Researcher: What is the target, and where does the binder sit?

Modeller: The target is the eukaryotic 13 kDa ribonucleoprotein-associated protein. The site is mostly helical, a hydrophobic strip flanked by acidic side chains. All structures and binding outcomes here are computed predictions rather than measurements.

Researcher: The target sequence is: MSAPNPKAFPLADANLTNQILDLVQQAGQYKQLKKGANEATKTLNRGIAEFIVLTADTEPIEILLHLPLLCEDKNVPYVFVPSKTALGRACDVTRPVIACSVTTNEARELQSQIETIKRKIETLLI

The starting design, a 64-residue minibinder, is: SRRKRRLRMMKRNYRILKRVLEENEGNESAPWKKVRPIMRKVFREVKRRIKREEEELEDDDDDQ

Co-folded model of the target and the binder:
């Protein structure tokens, strides 16, 4: 794995990355997942995003960098994980996924896990 | 405070996006053509938000 890109802030460590990817996989099963940077942007504008996952190995990474700003504007936590290939697998697709959005669900079955991850992400932004 | 910290992060991300837009102004590659209109829209909208937040924090701090 190459050196981290300084524009990929905040970057989850390995343990948090595994927890995020596990929750993304579960979010897909509950239909609480939107894949792709454009879809993530839409969820932020519609106010349904719980948190946003970005990837640090996106080239050029600059194509993602409006998302951190939009997340700050909408008060939505965001975090980079190291690998778009790993995020793609968590999203249950065979291609890399450079960004995704974990969204709200009225059933709230994942809500406790979502809140735990959001709190962990927020500590990275301090 | 948490509000001031969030404003500083917004300004950081704003400055980064401004530089990205400037450095890629003539870039016609497929990824850039697709994302540039979205970036410009976010840039413009958040610029107004930052100015508003700065004014509101100045008013709060004056009275202490």
């Amino acid at each position: 794995m190459s050196a981290p890109n300084p524009k990929a802030f905040p970057l989850a460590d390995a343990n948090l990355t595994n927890q995020i990817l596990d929750l993304v996989q579960q979010a897909g099963q509950y239909k609480q997942l939107k894949k792709g940077a454009n879809e993530a942007t839409k969820t932020l504008n519609r106010g349904i995003a719980e948190f946003i996952v970005l990837t640090a190995d996106t080239e050029p990474i600059e194509i993602l960098l409006h998302l951190p700003l939009l997340c700050e504007d909408k008060n939505v936590p965001y975090v980079f994980v190291p690998s778009k290939t790993a995020l793609g697998r968590a999203c249950d697709v065979t291609r890399p996924v450079i960004a995704c959005s974990v969204t709200t669900n009225e059933a709230r079955e994942l809500q406790s896990q979502i809140e735990t991850i959001k709190r962990k992400i927020e500590t990275l932004l301090i | 405070s948490r509000r001031k910290r969030r404003l500083r992060m917004m300004k950081r991300n704003y400055r980064i996006l401004k530089r990205v837009l400037e450095e890629n102004e003539g870039n016609e590659s497929a990824p850039w053509k697709k994302v540039r209109p979205i970036m410009r829209k976010v840039f413009r909208e958040v610029k107004r938000r930052i100015k508003r937040e700065e004014e509101e924090l100045e008013d709060d701090d004056d009275d202490q």

The first candidate makes Arg5→Pro, Arg12→Glu, Ile16→His and Leu17→Val in binder helix 1. Arg5 and Ile16 graze target Ile126 and Leu65 respectively, Arg12 rests on target Phe9, and Leu17 on target His66 and Leu69. Do these substitutions strengthen binding?

Modeller: No, predicted binding gets far weaker, with no reliable placement on the target. Proline may disturb the helix and valine may reach less far, but no single cause can be isolated. The starting design stays.

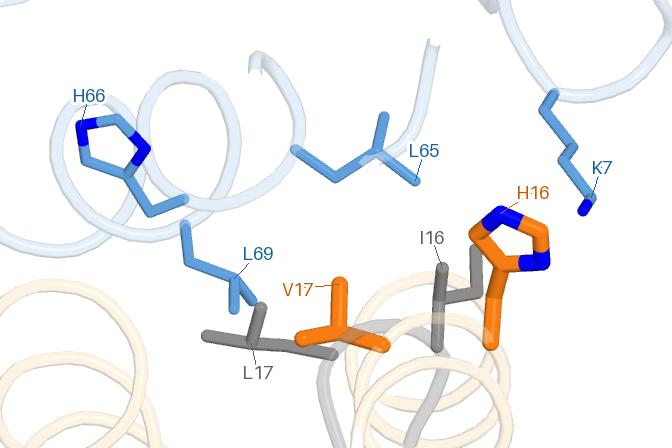
Binder Leu17→Val and Ile16→His near target Leu65, His66 and Leu69, with old side chains gray, new ones orange and target residues blue. Only one of the repeated predictions is pictured each time, with dashes for its possible hydrogen bonds; the text counts only contacts that most of the models share.

Researcher: Binder Met9, in helix 1, lies against target Phe9 and Glu72. Would Met9→Arg make a stronger or weaker binder?

Modeller: Stronger, as modelled, making this the best design so far. Arg9 forms a salt bridge with target Glu72 and reaches target Leu125, hydrogen bonding to its backbone. A long, positive side chain probably suits this acidic edge, outweighing lost packing on target Phe9 and Pro68.

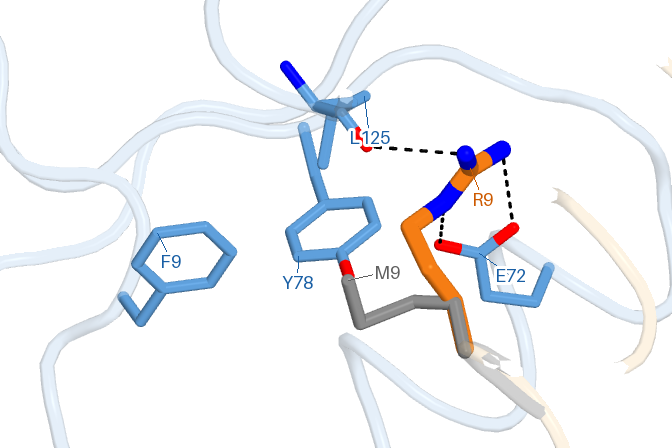
Binder Met9→Arg near target Phe9, Glu72 and Leu125.

Researcher: Next come Arg6→Lys and Asn13→Met in helix 1, with Trp32→Phe and Val35→Leu in helix 2. Arg6 hydrogen bonds to the target backbone at Glu72 and Asp73 and touches Asn75. Asn13 touches target Leu69 and hydrogen bonds to Tyr78. Trp32 meets target Glu62, and Val35 target Ile63. Gain or loss?

Modeller: A large predicted loss, so none is kept. Lys6 gives up the bond to target Asp73, and Met13 trades the Tyr78 bond for broader packing. Phe32 spreads onto target Pro60 and Ile63, while Leu35 stays on Ile63. Binder Arg9 leaves target Leu125, and binder Tyr14 and Leu17 leave target Leu69, suggesting that the combination seats helix 1 less well.

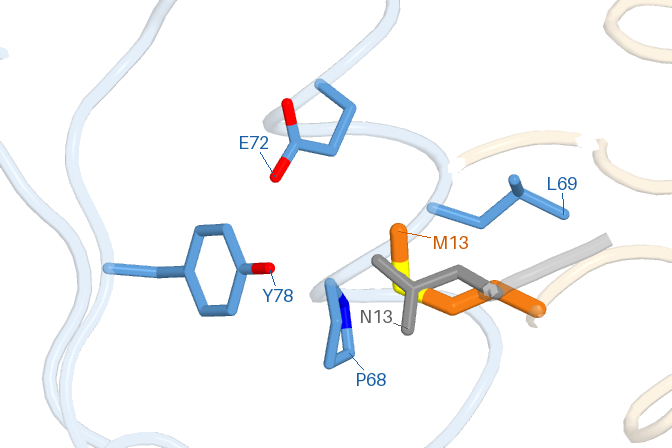
Binder Asn13→Met near target Pro68, Leu69, Glu72 and Tyr78.

Researcher: Binder Met39, in helix 2, contacts target Ile63 and His66. Does Met39→Gln strengthen binding?

Modeller: Yes, predicted binding strengthens, and Gln39 is carried forward. It stays against target His66 and hydrogen bonds to both that residue and the Glu62 backbone. Binder Trp32 also gains contact with target Pro60. Glutamine has roughly methionine's reach, and its amide probably satisfies polar groups that methionine cannot.

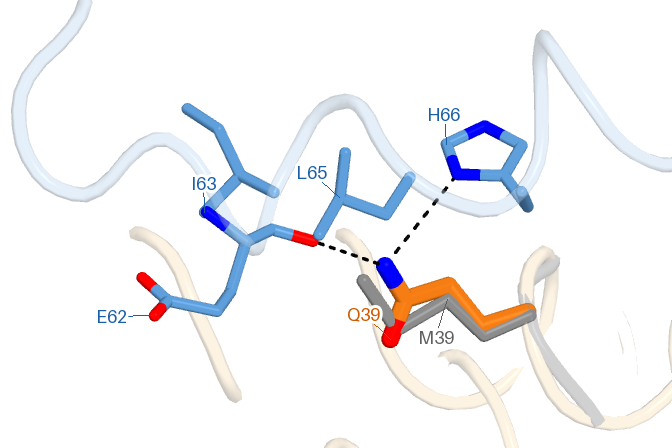
Binder Met39→Gln near target Glu62, Ile63 and His66.

Researcher: Consider Arg6→Gln, Ile16→Gln, Trp32→Phe and Val46→Gly. Arg6 bonds to the target backbone at Glu72 and Asp73, and Ile16 brushes target Leu65. Trp32 covers target Pro60, Glu62 and Ile63, while Val46, further along helix 2, meets target Leu69 and Asp73. Would the result be stronger or weaker?

Modeller: Stronger in the prediction, so all four join the best design so far. Gln6 hydrogen bonds to target Asn75 and the Glu72 backbone. Gln16 lies against target Lys7 and Leu65, and binder Val20 now reaches Leu65 too. Phe32 keeps tryptophan's partners, while Gly46 only skims target Leu69. Closer packing around Leu65 may help, but the credit belongs to the group.

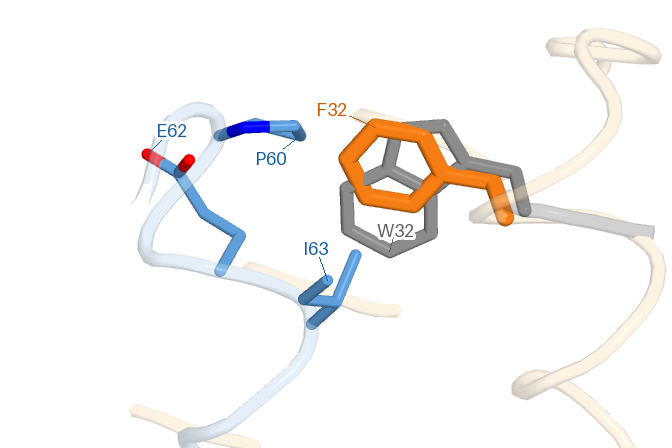
Binder Trp32→Phe near target Pro60, Glu62 and Ile63.

Researcher: Binder Arg49, in helix 2, rests on target Asp73, forming a salt bridge and a hydrogen bond to its backbone. Is Arg49→Lys a gain or a loss?

Modeller: Seemingly neither; the prediction is a wash, and Arg49 stays. Lys49 hardly reaches Asp73, which suggests that arginine's bonds there add little, perhaps because water competes for them.

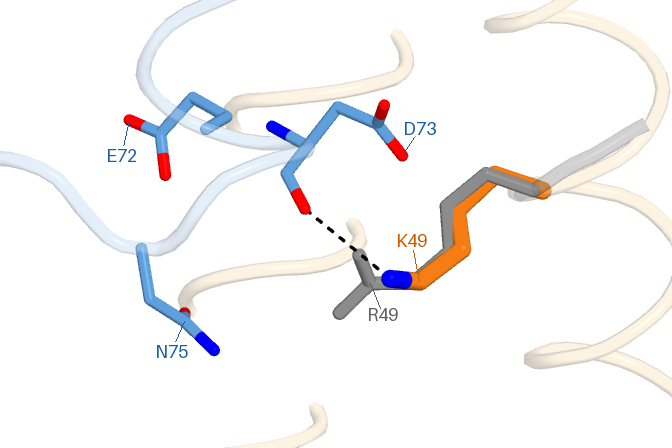
Binder Arg49→Lys near target Glu72, Asp73 and Asn75.

Researcher: Another candidate combines Asn13→Leu, Val42→Thr, Phe43→His and Arg49→Lys. Asn13 touches target Pro68 and Leu69 and bonds to Tyr78. In helix 2, Val42 sits on target His66, Leu69 and Leu70, Phe43 has no stable target partner, and Arg49 pairs with target Asp73. Does this strengthen binding?

Modeller: No, computed binding gets much weaker, with no dependable pose, and the candidate is dropped. Lys49 is tolerated alone. Threonine's hydroxyl may suit the target's leucines poorly, or losing Phe43 may disturb the binder's own packing, but neither is isolated.

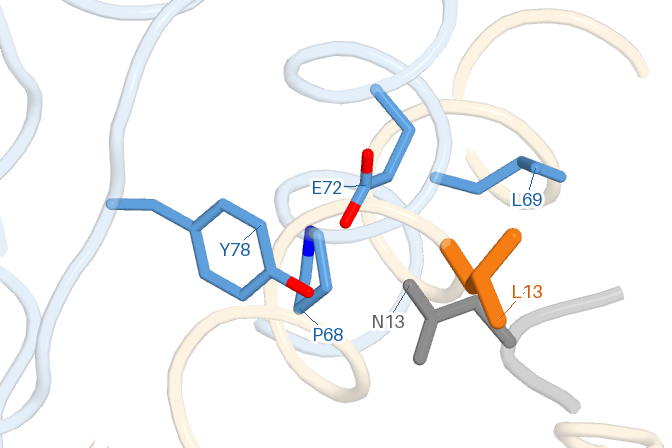
Binder Asn13→Leu, overlaid on the earlier design's pose, near target Pro68, Leu69 and Tyr78.

Researcher: Take Gln6→Tyr, Arg9→His, Asn13→Lys and Val42→Asn. Gln6 bonds to target Glu72 and Asn75, Arg9 to target Glu72 and Leu125, and Asn13 to target Tyr78. Val42 covers target His66, Leu69 and Leu70. Would that binder be stronger or weaker?

Modeller: Far weaker by prediction, so it is set aside. Its placement is too uncertain to describe contacts. Histidine lacks arginine's reach and dependable charge, and Asn42 would put an amide against leucines; either could contribute.

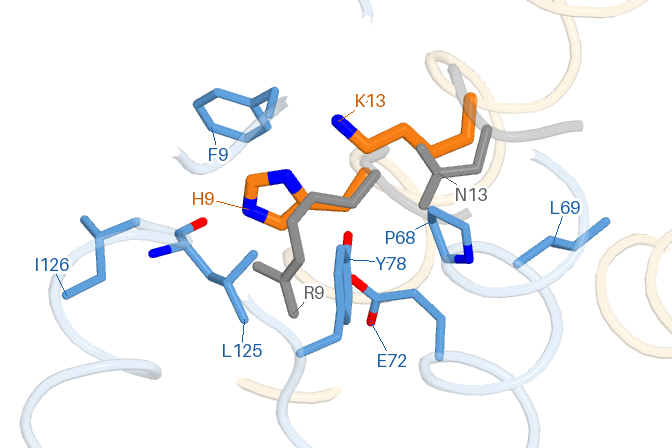
Binder Asn13→Lys and Arg9→His, overlaid on the earlier design's pose, near target Leu69, Glu72, Tyr78 and Leu125.

Researcher: What about Arg9→Glu, Arg12→Lys, Leu17→Gln and Gln39→Met? Arg9 pairs with target Glu72, Arg12 touches target Phe9, Leu17 touches target His66, and Gln39 bonds to target Glu62 and His66. Gain or loss?

Modeller: A large loss in modelled binding, with no trustworthy pose, and nothing is kept. Glu9 would probably repel target Glu72, and Met39 undoes an earlier gain, though their shares cannot be separated from the other substitutions.

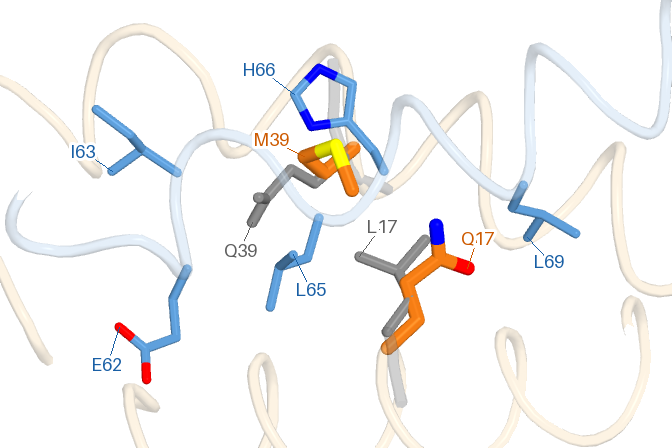
Binder Gln39→Met and Leu17→Gln, overlaid on the earlier design's pose, near target Glu62, His66 and Leu69.

Researcher: Binder Asn13 lies against target Pro68 and Leu69 and hydrogen bonds to Tyr78. Does Asn13→Leu alone strengthen binding?

Modeller: No, predicted binding stays about the same, and Asn13 remains. Leucine keeps the packing without the hydrogen bond, and binder Arg12 leaves target Phe9. The Tyr78 bond therefore looks dispensable, and Leu13 alone does not explain the large loss in the earlier combination containing it.

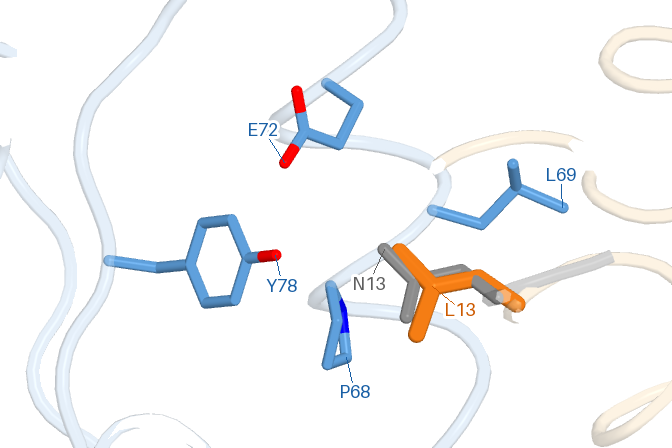
Binder Asn13→Leu near target Pro68, Leu69 and Tyr78.

Researcher: Binder Lys34, in helix 2, has no consistent target contact. Would Lys34→Thr make binding stronger or weaker?

Modeller: Neither; the prediction is comparable to before, and Lys34 stays. Threonine finds no partner either, which probably explains why losing the charge matters little.

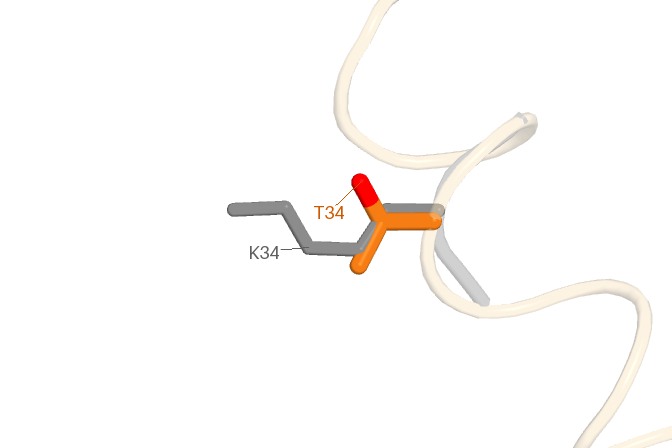
Binder Lys34→Thr, with no target residue close enough to draw.

Researcher: Binder Glu58, late in helix 2, also lacks a regular target partner. Is Glu58→Ala a gain or a loss?

Modeller: A wash, as computed, so it is not adopted. Alanine likewise stays clear, suggesting this position is too remote to matter much.

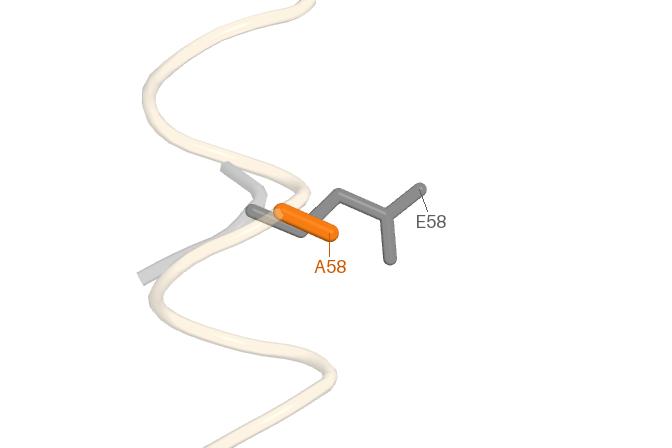
Binder Glu58→Ala, with no target residue within drawing range.

Researcher: Binder Ile38, in helix 2, lightly brushes target Asn38, Thr41 and His66. Does Ile38→Thr strengthen binding?

Modeller: No, expected binding stays about the same, and isoleucine remains. Threonine still grazes target Thr41 and His66, so this rim position seems to accept either a polar or a hydrophobic side chain.

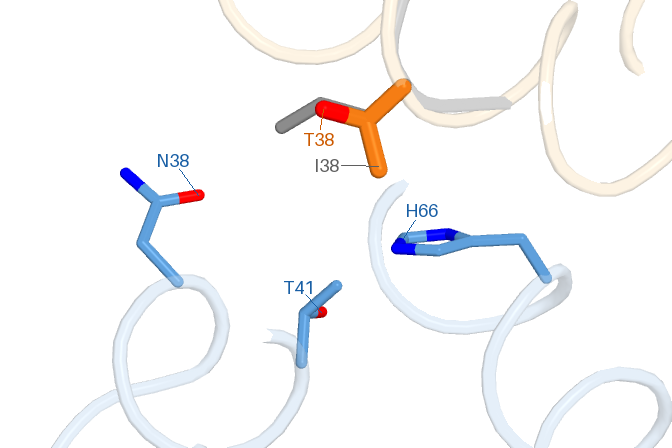
Binder Ile38→Thr near target Asn38, Thr41 and His66.

Researcher: Binder Lys33, in helix 2, makes no lasting target contact. Would Lys33→Arg give a stronger or weaker binder?

Modeller: Neither; modelled binding is comparable, and Lys33 stays. Arginine keeps the charge and gains no partner, so the target presumably meets much the same surface.

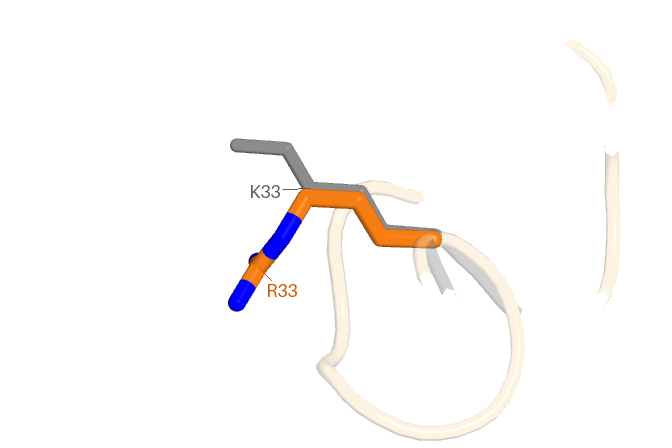
Binder Lys33→Arg, with no target residue near enough to show.

Researcher: Now take Arg9→Asn, Asn13→Arg, Leu17→Trp and Val42→Gln. Arg9 engages target Glu72 and Leu125, and Asn13 target Pro68, Leu69 and Tyr78. Leu17 meets target His66, and Val42 target His66, Leu69 and Leu70. Gain or loss?

Modeller: A large predicted loss, without a credible pose, so it is discarded. Asn9 cannot form the salt bridge, bulky Arg13 and Trp17 may crowd the interface, and Gln42 would bring polarity to a hydrophobic patch. Any of these could contribute.

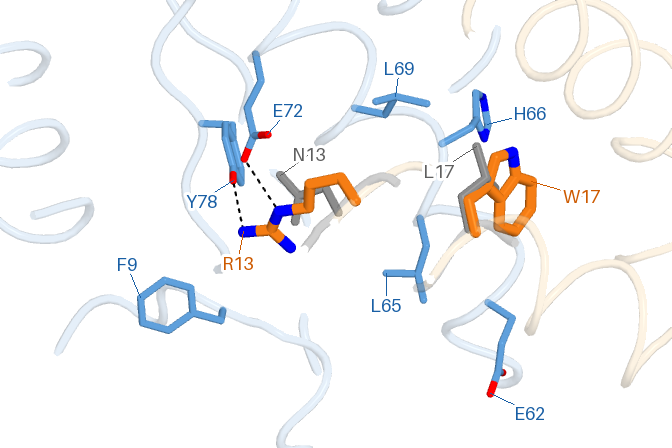
Binder Asn13→Arg and Leu17→Trp near target His66, Leu69, Glu72 and Tyr78.

Researcher: Binder Arg49 still has its salt bridge and backbone hydrogen bond with target Asp73. Does Arg49→Met strengthen binding?

Modeller: No, predicted binding stays about the same, and Arg49 is retained. Methionine simply rests on Asp73. Binder Gln6 loses its bond to target Asn75, while binder Glu45 no longer sits near the like-charged Asp73. That relief may offset the lost bonds, or, as lysine suggests, the salt bridge may add little.

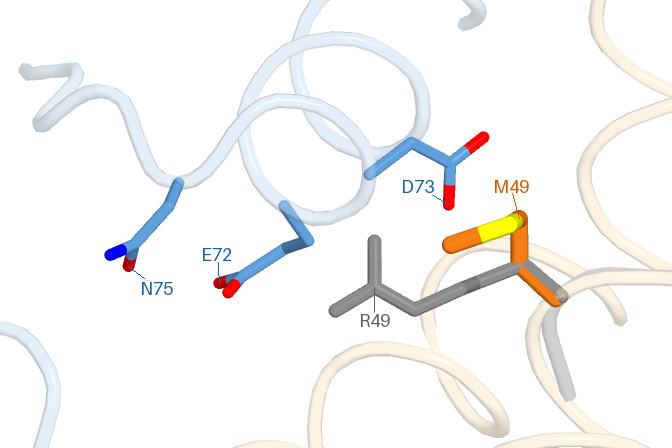
Binder Arg49→Met near target Glu72, Asp73 and Asn75.

Researcher: Which design is best overall?

Modeller: The one carrying Met9→Arg, Met39→Gln, Arg6→Gln, Ile16→Gln, Trp32→Phe and Val46→Gly. It is predicted to bind far better than the start, with a confidently modelled interface. Its sequence is: SRRKRQLRRMKRNYRQLKRVLEENEGNESAPFKKVRPIQRKVFREGKRRIKREEEELEDDDDDQ

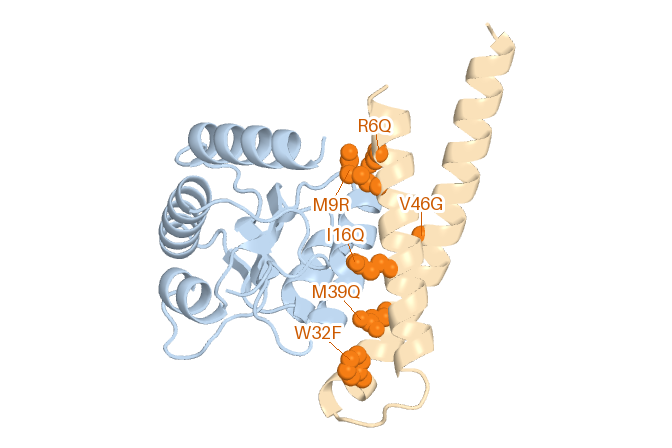
The final complex, with the target pale blue, the binder pale orange and side chains that differ from the start as orange spheres.

Researcher: What does this target want from a binder?

Modeller: The predictions favor a hydrophobic center with well-placed polar partners around it. The clearest preferences are arginine at binder position 9, reaching target Glu72 and Leu125, and glutamine at 39, bonding to target His66 and the Glu62 backbone. Binder Gln6, Gln16, Phe32 and Gly46 are supported only as a group.

They also favor keeping binder Leu17 against target His66 and binder Val42 against target Leu69 and Leu70. Polar replacements there, or an acid at position 9, look best avoided, although that evidence comes only from combined substitutions. Binder positions 13, 33, 34, 38, 49 and 58 tolerate the single substitutions tried, with no predicted gain.